# Binding a helix that is both greasy and positively charged

How does a small protein hold a surface that is oily along one strip and positively charged beside it? Oily side chains want matching oily partners and no water; arginines and lysines want negative charge or a partner for hydrogen bonds. A binder has to serve both within a few turns of helix. The target here is a bacterial transferase hexapeptide repeat protein from Segatella, and the binder is a 63-residue miniprotein. Structures and outcomes alike come from computer prediction, not from measurement, and real binding may differ.

Target sequence: MWLIEQFYKWKINRLCRQMYSTGKNIYLTVPFSVSAPELISIGDYSKILGGFTFIGTKGKLRIGDYTEISTDFTVVTDNHTPTVGIPYTFTGSLHINDKSQDIEVSDDCWIGTRVILLPGSKIGRGSVVGACSLVNKPFPPYAVIAGIPAKIIGVKFEKAQILAHEQAVYPPSKRLSMSDLDNLFNTYYHGMKVLGTASISDVDKRKYESKLQELGISPKKFIDE

Starting binder sequence: RRPRFLDNPADRRRYERLKRRLMELIAEYDEMVDEDPDRMNSPEAQRLEREMERIMAQVERLN

Co-folded model of the target and the binder:
Amino acid sequence: MWLIEQFYKWKINRLCRQMYSTGKNIYLTVPFSVSAPELISIGDYSKILGGFTFIGTKGKLRIGDYTEISTDFTVVTDNHTPTVGIPYTFTGSLHINDKSQDIEVSDDCWIGTRVILLPGSKIGRGSVVGACSLVNKPFPPYAVIAGIPAKIIGVKFEKAQILAHEQAVYPPSKRLSMSDLDNLFNTYYHGMKVLGTASISDVDKRKYESKLQELGISPKKFIDE
Amino acid sequence: RRPRFLDNPADRRRYERLKRRLMELIAEYDEMVDEDPDRMNSPEAQRLEREMERIMAQVERLN
């Protein structure tokens, strides 16, 4: 119904105006429950589908460019610290000894449905977070993570494919080097299952090219340009 | 799908009143915040938002 659609559009625009910053061509849908939108930044071409919940008073949420976030995404940037001698009702409502930590979701990530990010979460660029995961710590670039609490269960691409991907989508100054990739694989990914692929059908390639043309994006445009 | 209120003249008149009121509240909110963005969190802005939600609940019942 036209009136309902106009009201939803108005609500989304209001949320964006309240955010600390918003990039171009972001996509948000209803419903959402956002306590302090001035703590949120979202980059270019990123999406957050319906059911987004943000609970925070001081901790910030930063979402990078080209990140896809599915339904029922929950972010909590503050904790109520238990304090000896004070019942939780009062420590919570009075914010006694509250702690906050910023949360970051970098560029080119996919966050599955019903993911929860707790204070101090950091999702490295190019990562995938499996549905229903609970994240409570930083994770490196290109990680496939899942679970409660989340753990690395794989890697998005093999090393040579990450190098090719970086060359295709990031400017030279932003790319991970072979030395960076060697360190990542030695630390996190040797022997891990690979999620992604270098293969693309002609049909799917044309879909991508048509979408770029629709959006006015050059095929040579890099993330963070 | 055809809205149910189209089949009842009284419901159509109520829908039109609700629509006009909602658009007035949206315009009032937007004018206030465009003039002074700090008013976005004011008690007056919150009151306008609550009234908009009440109107939308009534609109949905007519649907």
């Amino acid at each position: 119904m036209w009136l309902i659609e106009q009201f939803y559009k108005w609500k989304i625009n209001r949320l964006c105006r309240q955010m600390y910053s918003t990039g171009k061509n972001i996509y948000l849908t209803v419903p959402f429950s956002v306590s302090a939108p001035e703590l949120i930044s979202i980059g270019d071409y990123s999406k957050i589908l319906g059911g987004f919940t943000f609970i925070g008073t001081k901790g910030k949420l930063r979402i990078g460019d080209y990140t896809e976030i599915s339904t029922d995404f929950t972010v909590v940037t503050d904790n109520h610290t238990p304090t000896v001698g004070i019942p939780y009702t009062f420590t919570g409502s009075l914010h006694i000894n509250d702690k906050s930590q910023d949360i970051e979701v970098s560029d080119d990530c996919w966050i599955g449905t019903r993911v929860i990010l707790l204070p101090g979460s950091k999702i490295g660029r190019g990562s995938v977070v499996g549905a229903c995961s609970l994240v409570n710590k930083p994770f490196p670039p290109y990680a496939v993570i899942a679970g409660i609490p989340a753990k690395i269960i794989g890697v998005k691409f093999e090393k040579a494919q990450i190098l090719a991907h970086e060359q295709a989508v990031y400017p030279p100054s932003k790319r991970l080097s072979m030395s960076d990739l060697d360190n990542l694989f030695n630390t996190y990914y040797h022997g891990m299952k690979v999620l992604g692929t270098a293969s693309i059908s002609d049909v799917d390639k044309r879909k991508y090219e048509s979408k770029l043309q629709e959006l006015g994006i050059s095929p040579k445009k890099f993330i963070d340009e | 799908r055809r809205p149910r209120f189209l089949d009842n003249p009284a419901d159509r008149r109520r829908y039109e009143r609700l629509k006009r009121r909602l658009m007035e509240l949206i315009a009032e909110y937007d004018e206030m915040v465009d003039e002074d963005p700090d008013r976005m969190n004011s008690p007056e802005a919150q009151r306008l938002e609550r009234e908009m939600e009440r109107i939308m609940a009534q609109v949905e019942r007519l649907n």

The site lies near the start of the target chain. Leu3, Ile4, Phe7 and Trp10 supply most of the oily surface, while Lys11, Arg14 and Arg17 bring positive charge. The binder meets them with two helices and some loop residues. Each design below makes one replacement in the incumbent, the best design so far, which at first is the starting binder.

1. Late in the binder's helix 1, Val33 only grazes the target's Arg17. What happens with isoleucine in place of Val33? The modelled interface holds about level, and the incumbent stays. Ile33 makes the same slight contact with Arg17. Presumably one extra carbon matters little where the side chain hardly meets the target.

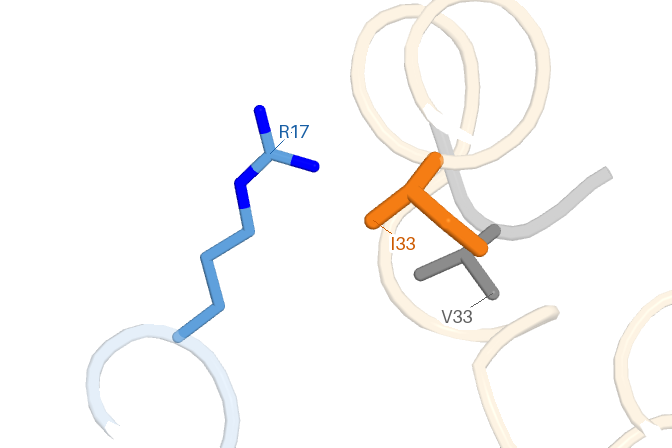
Isoleucine in place of Val33 on the binder, near the target's Arg17, with the old side chain in gray, the new one in orange and the target in blue. Here and below, any dashes link polar atoms that lie close in one sampled model; the text counts only contacts that most of the models share.

2. Leu22, midway along the binder's helix 1, rests against the target's Leu3 and Phe7. How does the site receive glutamate in place of Leu22? The modelled interface deteriorates, so the incumbent is kept. The prediction gives no reliable placement for this design, so new contacts cannot be read. A likely reason is that a charged group is poorly suited to two oily neighbors.

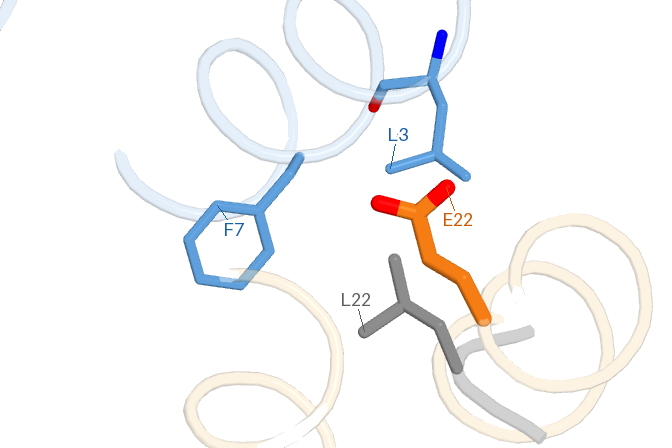
Glutamate in place of Leu22 on the binder, with the target's Leu3 and Phe7.

3. Near the end of the binder's helix 2, Val59 sits against the target's Leu3. Does leucine in place of Val59, still oily but larger, change the picture? It does: the modelled interface deteriorates, and the incumbent stands. Again the pose is too uncertain to show what Leu59 touches. Since both residues are oily, size may be the issue, though no contacts confirm it.

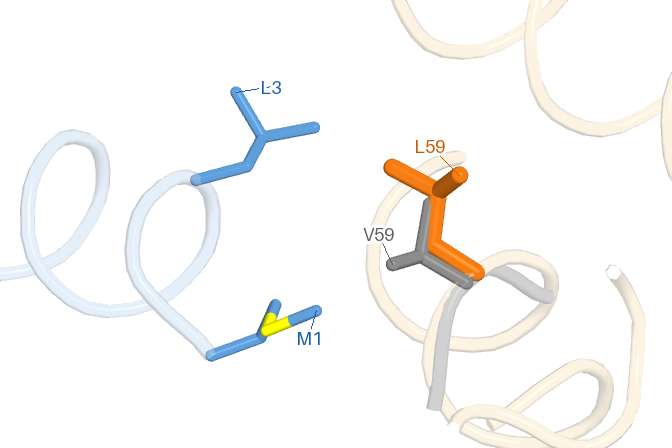
Leucine in place of Val59 on the binder, with the target's Met1 and Leu3.

4. Met56, also in helix 2, lies against the target's Ile4 and Phe7. What follows from aspartate in place of Met56? The modelled interface deteriorates badly, and the replacement is dropped. No trustworthy pose emerges for the new side chain. The probable cause is charge: aspartate swaps a long, oily side chain for a short, negative one beside two oily residues.

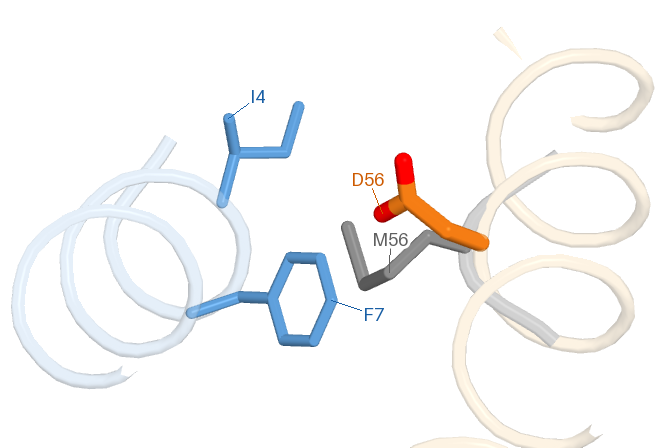
Aspartate in place of Met56 on the binder, laid onto the earlier design's pose, with the target's Ile4 and Phe7.

5. Glu53, in helix 2, touches the target's Phe7 and forms a salt bridge with its Lys11. What does the interface make of tyrosine in place of Glu53, which gives up that charge pair? The modelled interface improves, and this design becomes the incumbent. Tyr53 lies against both Phe7 and Lys11 and hydrogen-bonds to Lys11. An aromatic ring with a polar hydroxyl plausibly suits this mixed pair better than a charge alone.

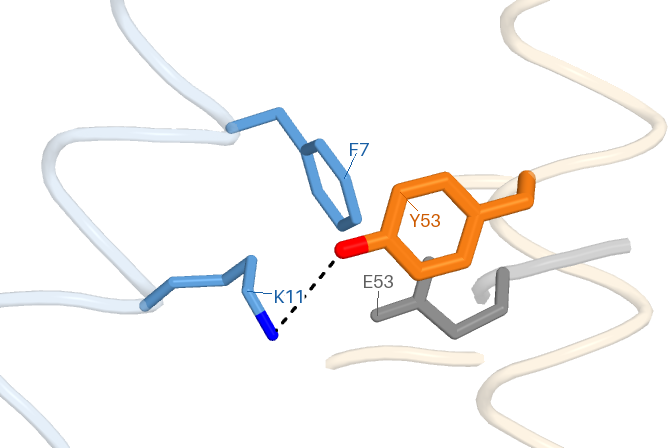
Tyrosine in place of Glu53 on the binder, with the target's Phe7 and Lys11.

6. Back at position 22, the incumbent's leucine still covers the target's Leu3 and Phe7. Is isoleucine in place of Leu22 an equal partner? Roughly, yes: the modelled interface is practically unchanged, and the incumbent remains. Ile22 keeps Leu3 but no longer reaches Phe7, while the binder's neighboring Met23 picks up contact with Leu3. That gain may offset the loss, and the site stays oily either way.

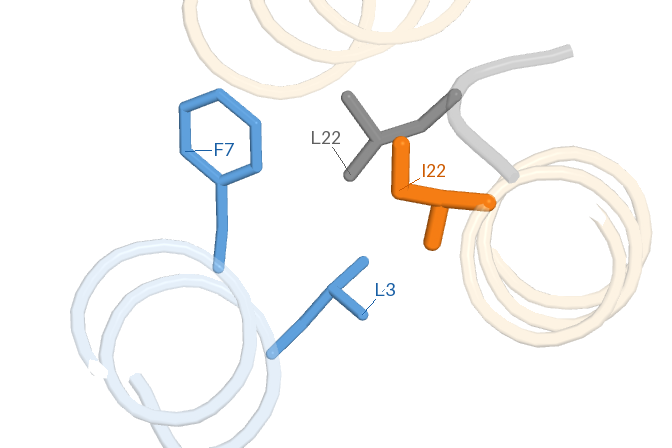
Isoleucine in place of Leu22 on the binder, with the target's Leu3 and Phe7.

7. Lys19, one helical turn before Leu22, lies along the target's Leu3. Can alanine in place of Lys19, with most of the side chain gone, do as well? It does more than that: the modelled interface improves, and the alanine is carried forward. Ala19 still touches Leu3, although the binder's Met52 loses its contact with Phe7. The contacts alone do not account for the gain; perhaps a small, uncharged residue simply sits more easily beside leucine.

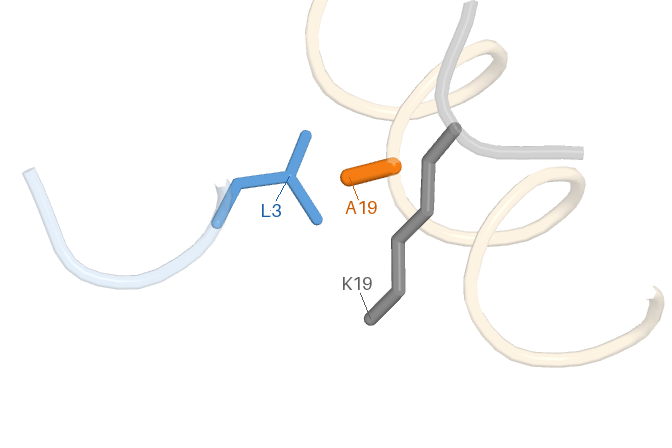
Alanine in place of Lys19 on the binder, with the target's Leu3.

8. Tyr29, toward the later part of helix 1, lies on the target's Trp10 and Arg14 and hydrogen-bonds to Arg14. With arginines close by, how does glutamate in place of Tyr29 fare? The modelled interface deteriorates, and Tyr29 is retained. Glu29 contacts and hydrogen-bonds to Trp10 but makes no listed contact with Arg14. Elsewhere, the binder's Asn41 gains a hydrogen bond to Arg14, and Tyr53 reaches Trp10. Losing the aromatic ring probably costs more than these contacts return.

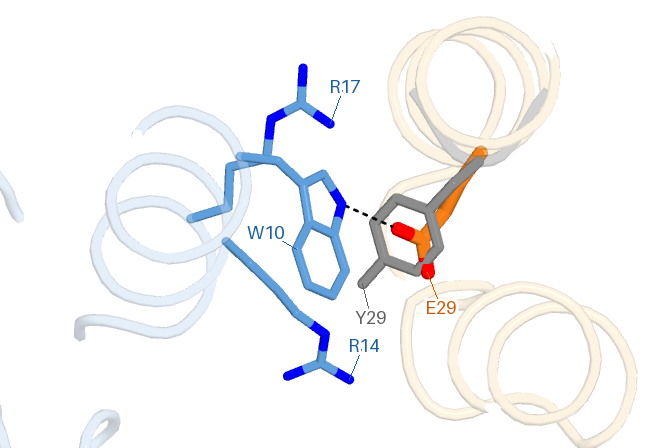
Glutamate in place of Tyr29 on the binder, with the target's Trp10, Arg14 and Arg17.

9. Next to it in helix 1, Asp30 forms a salt bridge with the target's Arg17. What becomes of the interface with proline in place of Asp30? The modelled interface deteriorates, and the incumbent holds its place. Pro30 merely brushes Arg17, while the binder's Ile26 gains contact with Gln6. Proline has no charge to offer arginine and generally fits poorly inside a helix; this design cannot tell which matters more.

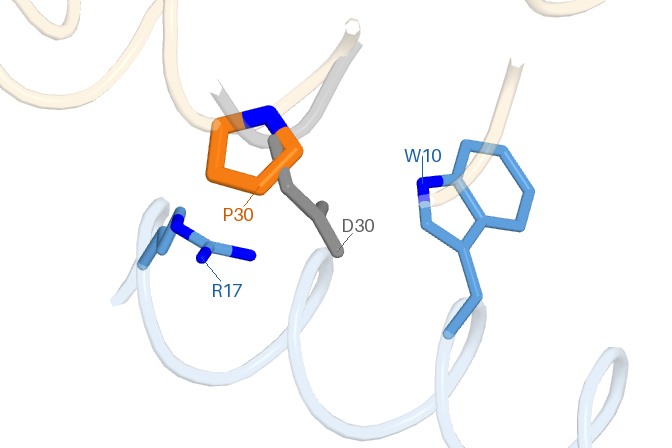
Proline in place of Asp30 on the binder, with the target's Trp10 and Arg17.

10. Met40, in the loop between the helices, spreads over the target's Arg14, Arg17 and Gln18. Would aspartate in place of Met40, bringing a negative charge, serve better? No: the modelled interface deteriorates badly, and Met40 stays. Asp40 contacts and hydrogen-bonds to Gln18 only. Asp30 gains a hydrogen bond to Trp10 and Met52 regains Phe7, but Asp34 loses its salt bridge with Arg17, and Glu49 no longer rests on Trp10 or Arg14. The shorter side chain probably cannot replace methionine's broad coverage.

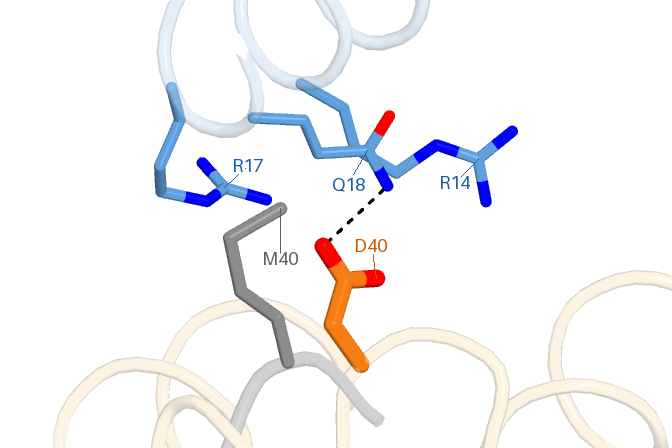
Aspartate in place of Met40 on the binder, with the target's Arg14, Arg17 and Gln18.

11. Position 29 returns, with the incumbent's tyrosine touching the target's Trp10 and Arg14 and hydrogen-bonding to Arg14. What does tryptophan in place of Tyr29 do? The modelled interface improves, and this design takes over as the incumbent. Trp29 covers Trp10, Arg14 and also Arg17. The hydrogen bond to Arg14 goes, as does Asp30's salt bridge with Arg17. The larger aromatic surface seems to outweigh both losses.

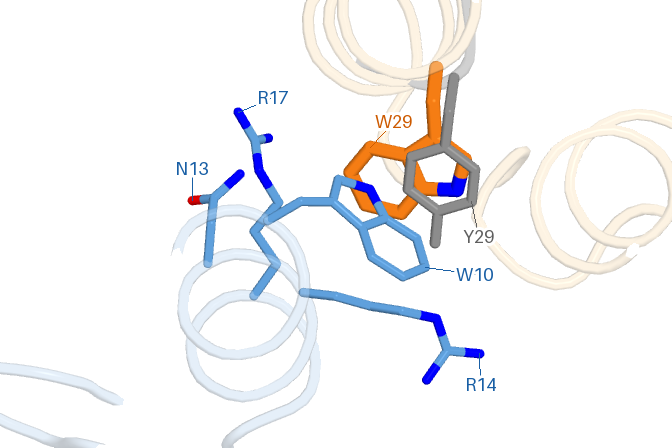
Tryptophan in place of Tyr29 on the binder, with the target's Trp10, Asn13, Arg14 and Arg17.

12. Met52, in helix 2, sits against the target's Trp10. Is phenylalanine in place of Met52 a good match for that aromatic neighbor? The modelled interface deteriorates, so methionine is kept. Phe52 touches both Phe7 and Trp10, yet the binder's Leu22 loses its hold on Phe7. By count of partners this looks like an even trade, so the contacts do not really explain the result; a stiffer, bulkier ring may fit less well here.

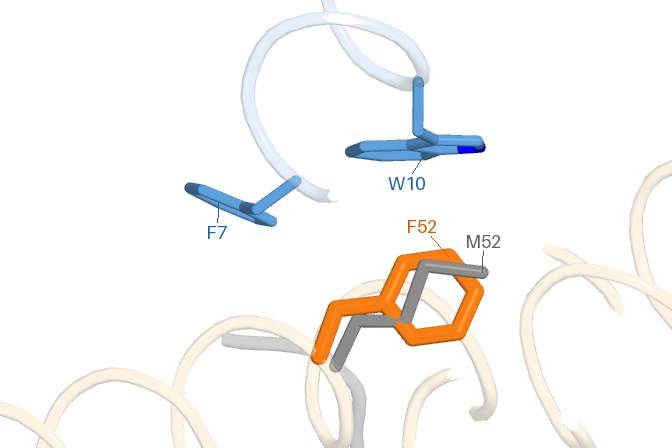
Phenylalanine in place of Met52 on the binder, with the target's Phe7 and Trp10.

13. Glu49, early in helix 2, touches the target's Trp10 and Arg14 and forms a salt bridge with Arg14. Can leucine in place of Glu49 hold the same ground without charge? The modelled interface deteriorates badly, and the incumbent is unchanged. Leu49 still rests on both residues, and Asp30 gains a hydrogen bond to Trp10, but the salt bridge is gone and Met23 loses Trp2 and Gln6. With the direct packing kept, the missing charge is the likeliest cause.

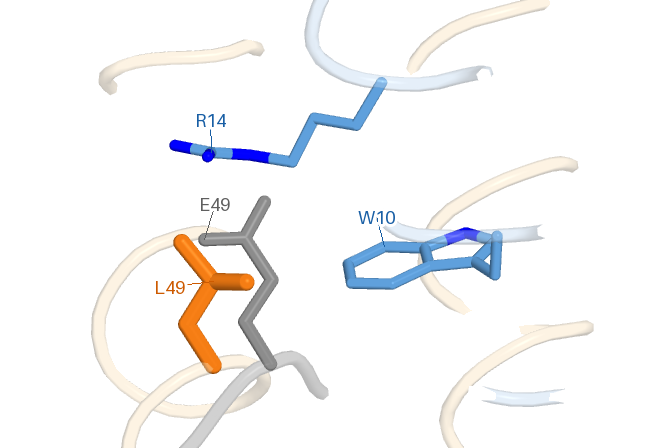
Leucine in place of Glu49 on the binder, with the target's Trp10 and Arg14.

14. Tyr15, near the beginning of helix 1, leans on the target's Leu3. How much depends on its ring, if methionine stands in place of Tyr15? Little, it appears: the modelled interface comes out about even, and the incumbent stays. Met15 makes only a faint contact with Leu3. This edge of the interface probably contributes modestly, so a weaker touch costs little.

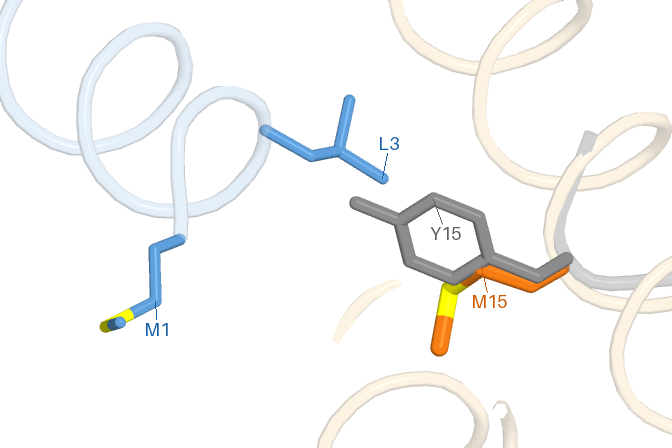
Methionine in place of Tyr15 on the binder, with the target's Met1 and Leu3.

15. Glu49 comes up once more, still packed on the target's Trp10 and Arg14 and paired by charge with Arg14. What if the substitute is aromatic, with phenylalanine in place of Glu49? The modelled interface deteriorates badly, and Glu49 remains. The prediction offers no dependable pose, so Phe49's contacts are unknown. Like leucine, phenylalanine lacks the negative charge that Arg14 favors, which is the simplest shared explanation.

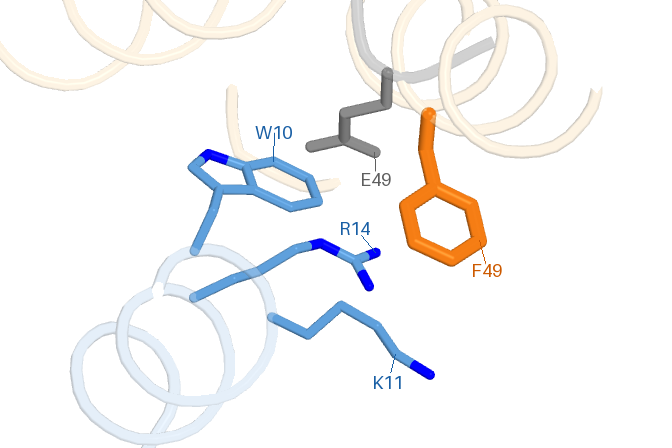
Phenylalanine in place of Glu49 on the binder, with the target's Trp10, Lys11 and Arg14.

The best design overall is therefore the one with tryptophan at position 29, which also carries Tyr53 and Ala19. Its modelled interface is far better than that of the starting binder, and its pose is predicted with confidence.

Final binder sequence: RRPRFLDNPADRRRYERLARRLMELIAEWDEMVDEDPDRMNSPEAQRLEREMYRIMAQVERLN

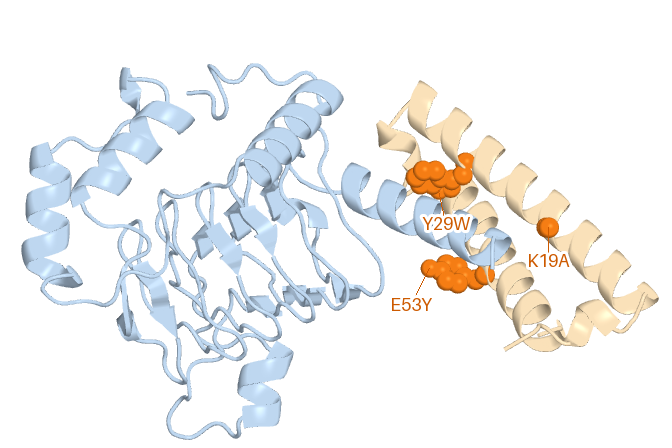
The whole final complex, with the target in pale blue, the binder in pale orange and the side chains that differ from the start as orange spheres.

What does this target want from a binder? The predictions favor oily side chains over Leu3, Ile4 and Phe7: leucine or isoleucine at position 22, methionine rather than aspartate at 56, and valine rather than the larger leucine at 59. Beside Leu3, small alanine is preferred to lysine at 19. Around Trp10 and the arginines, a broad aromatic residue is favored at 29, with tryptophan ahead of tyrosine and glutamate behind both. Tyrosine suits position 53, near Phe7 and Lys11.

Charge helps only in the right place. Glutamate at 49, paired with Arg14, is worth keeping, since both oily substitutes fare far worse. Yet negative charge is unwelcome at 22, 29, 40 and 56, even though positions 29 and 40 lie near arginines. Methionine is the better choice at 40 and 52, though the reason at 52 is unclear. Proline is best avoided at 30, but the salt bridge there seems dispensable, since the design with Trp29 loses it and still improves. Positions 15 and 33 tolerate the single changes tried, so they are expected to matter less.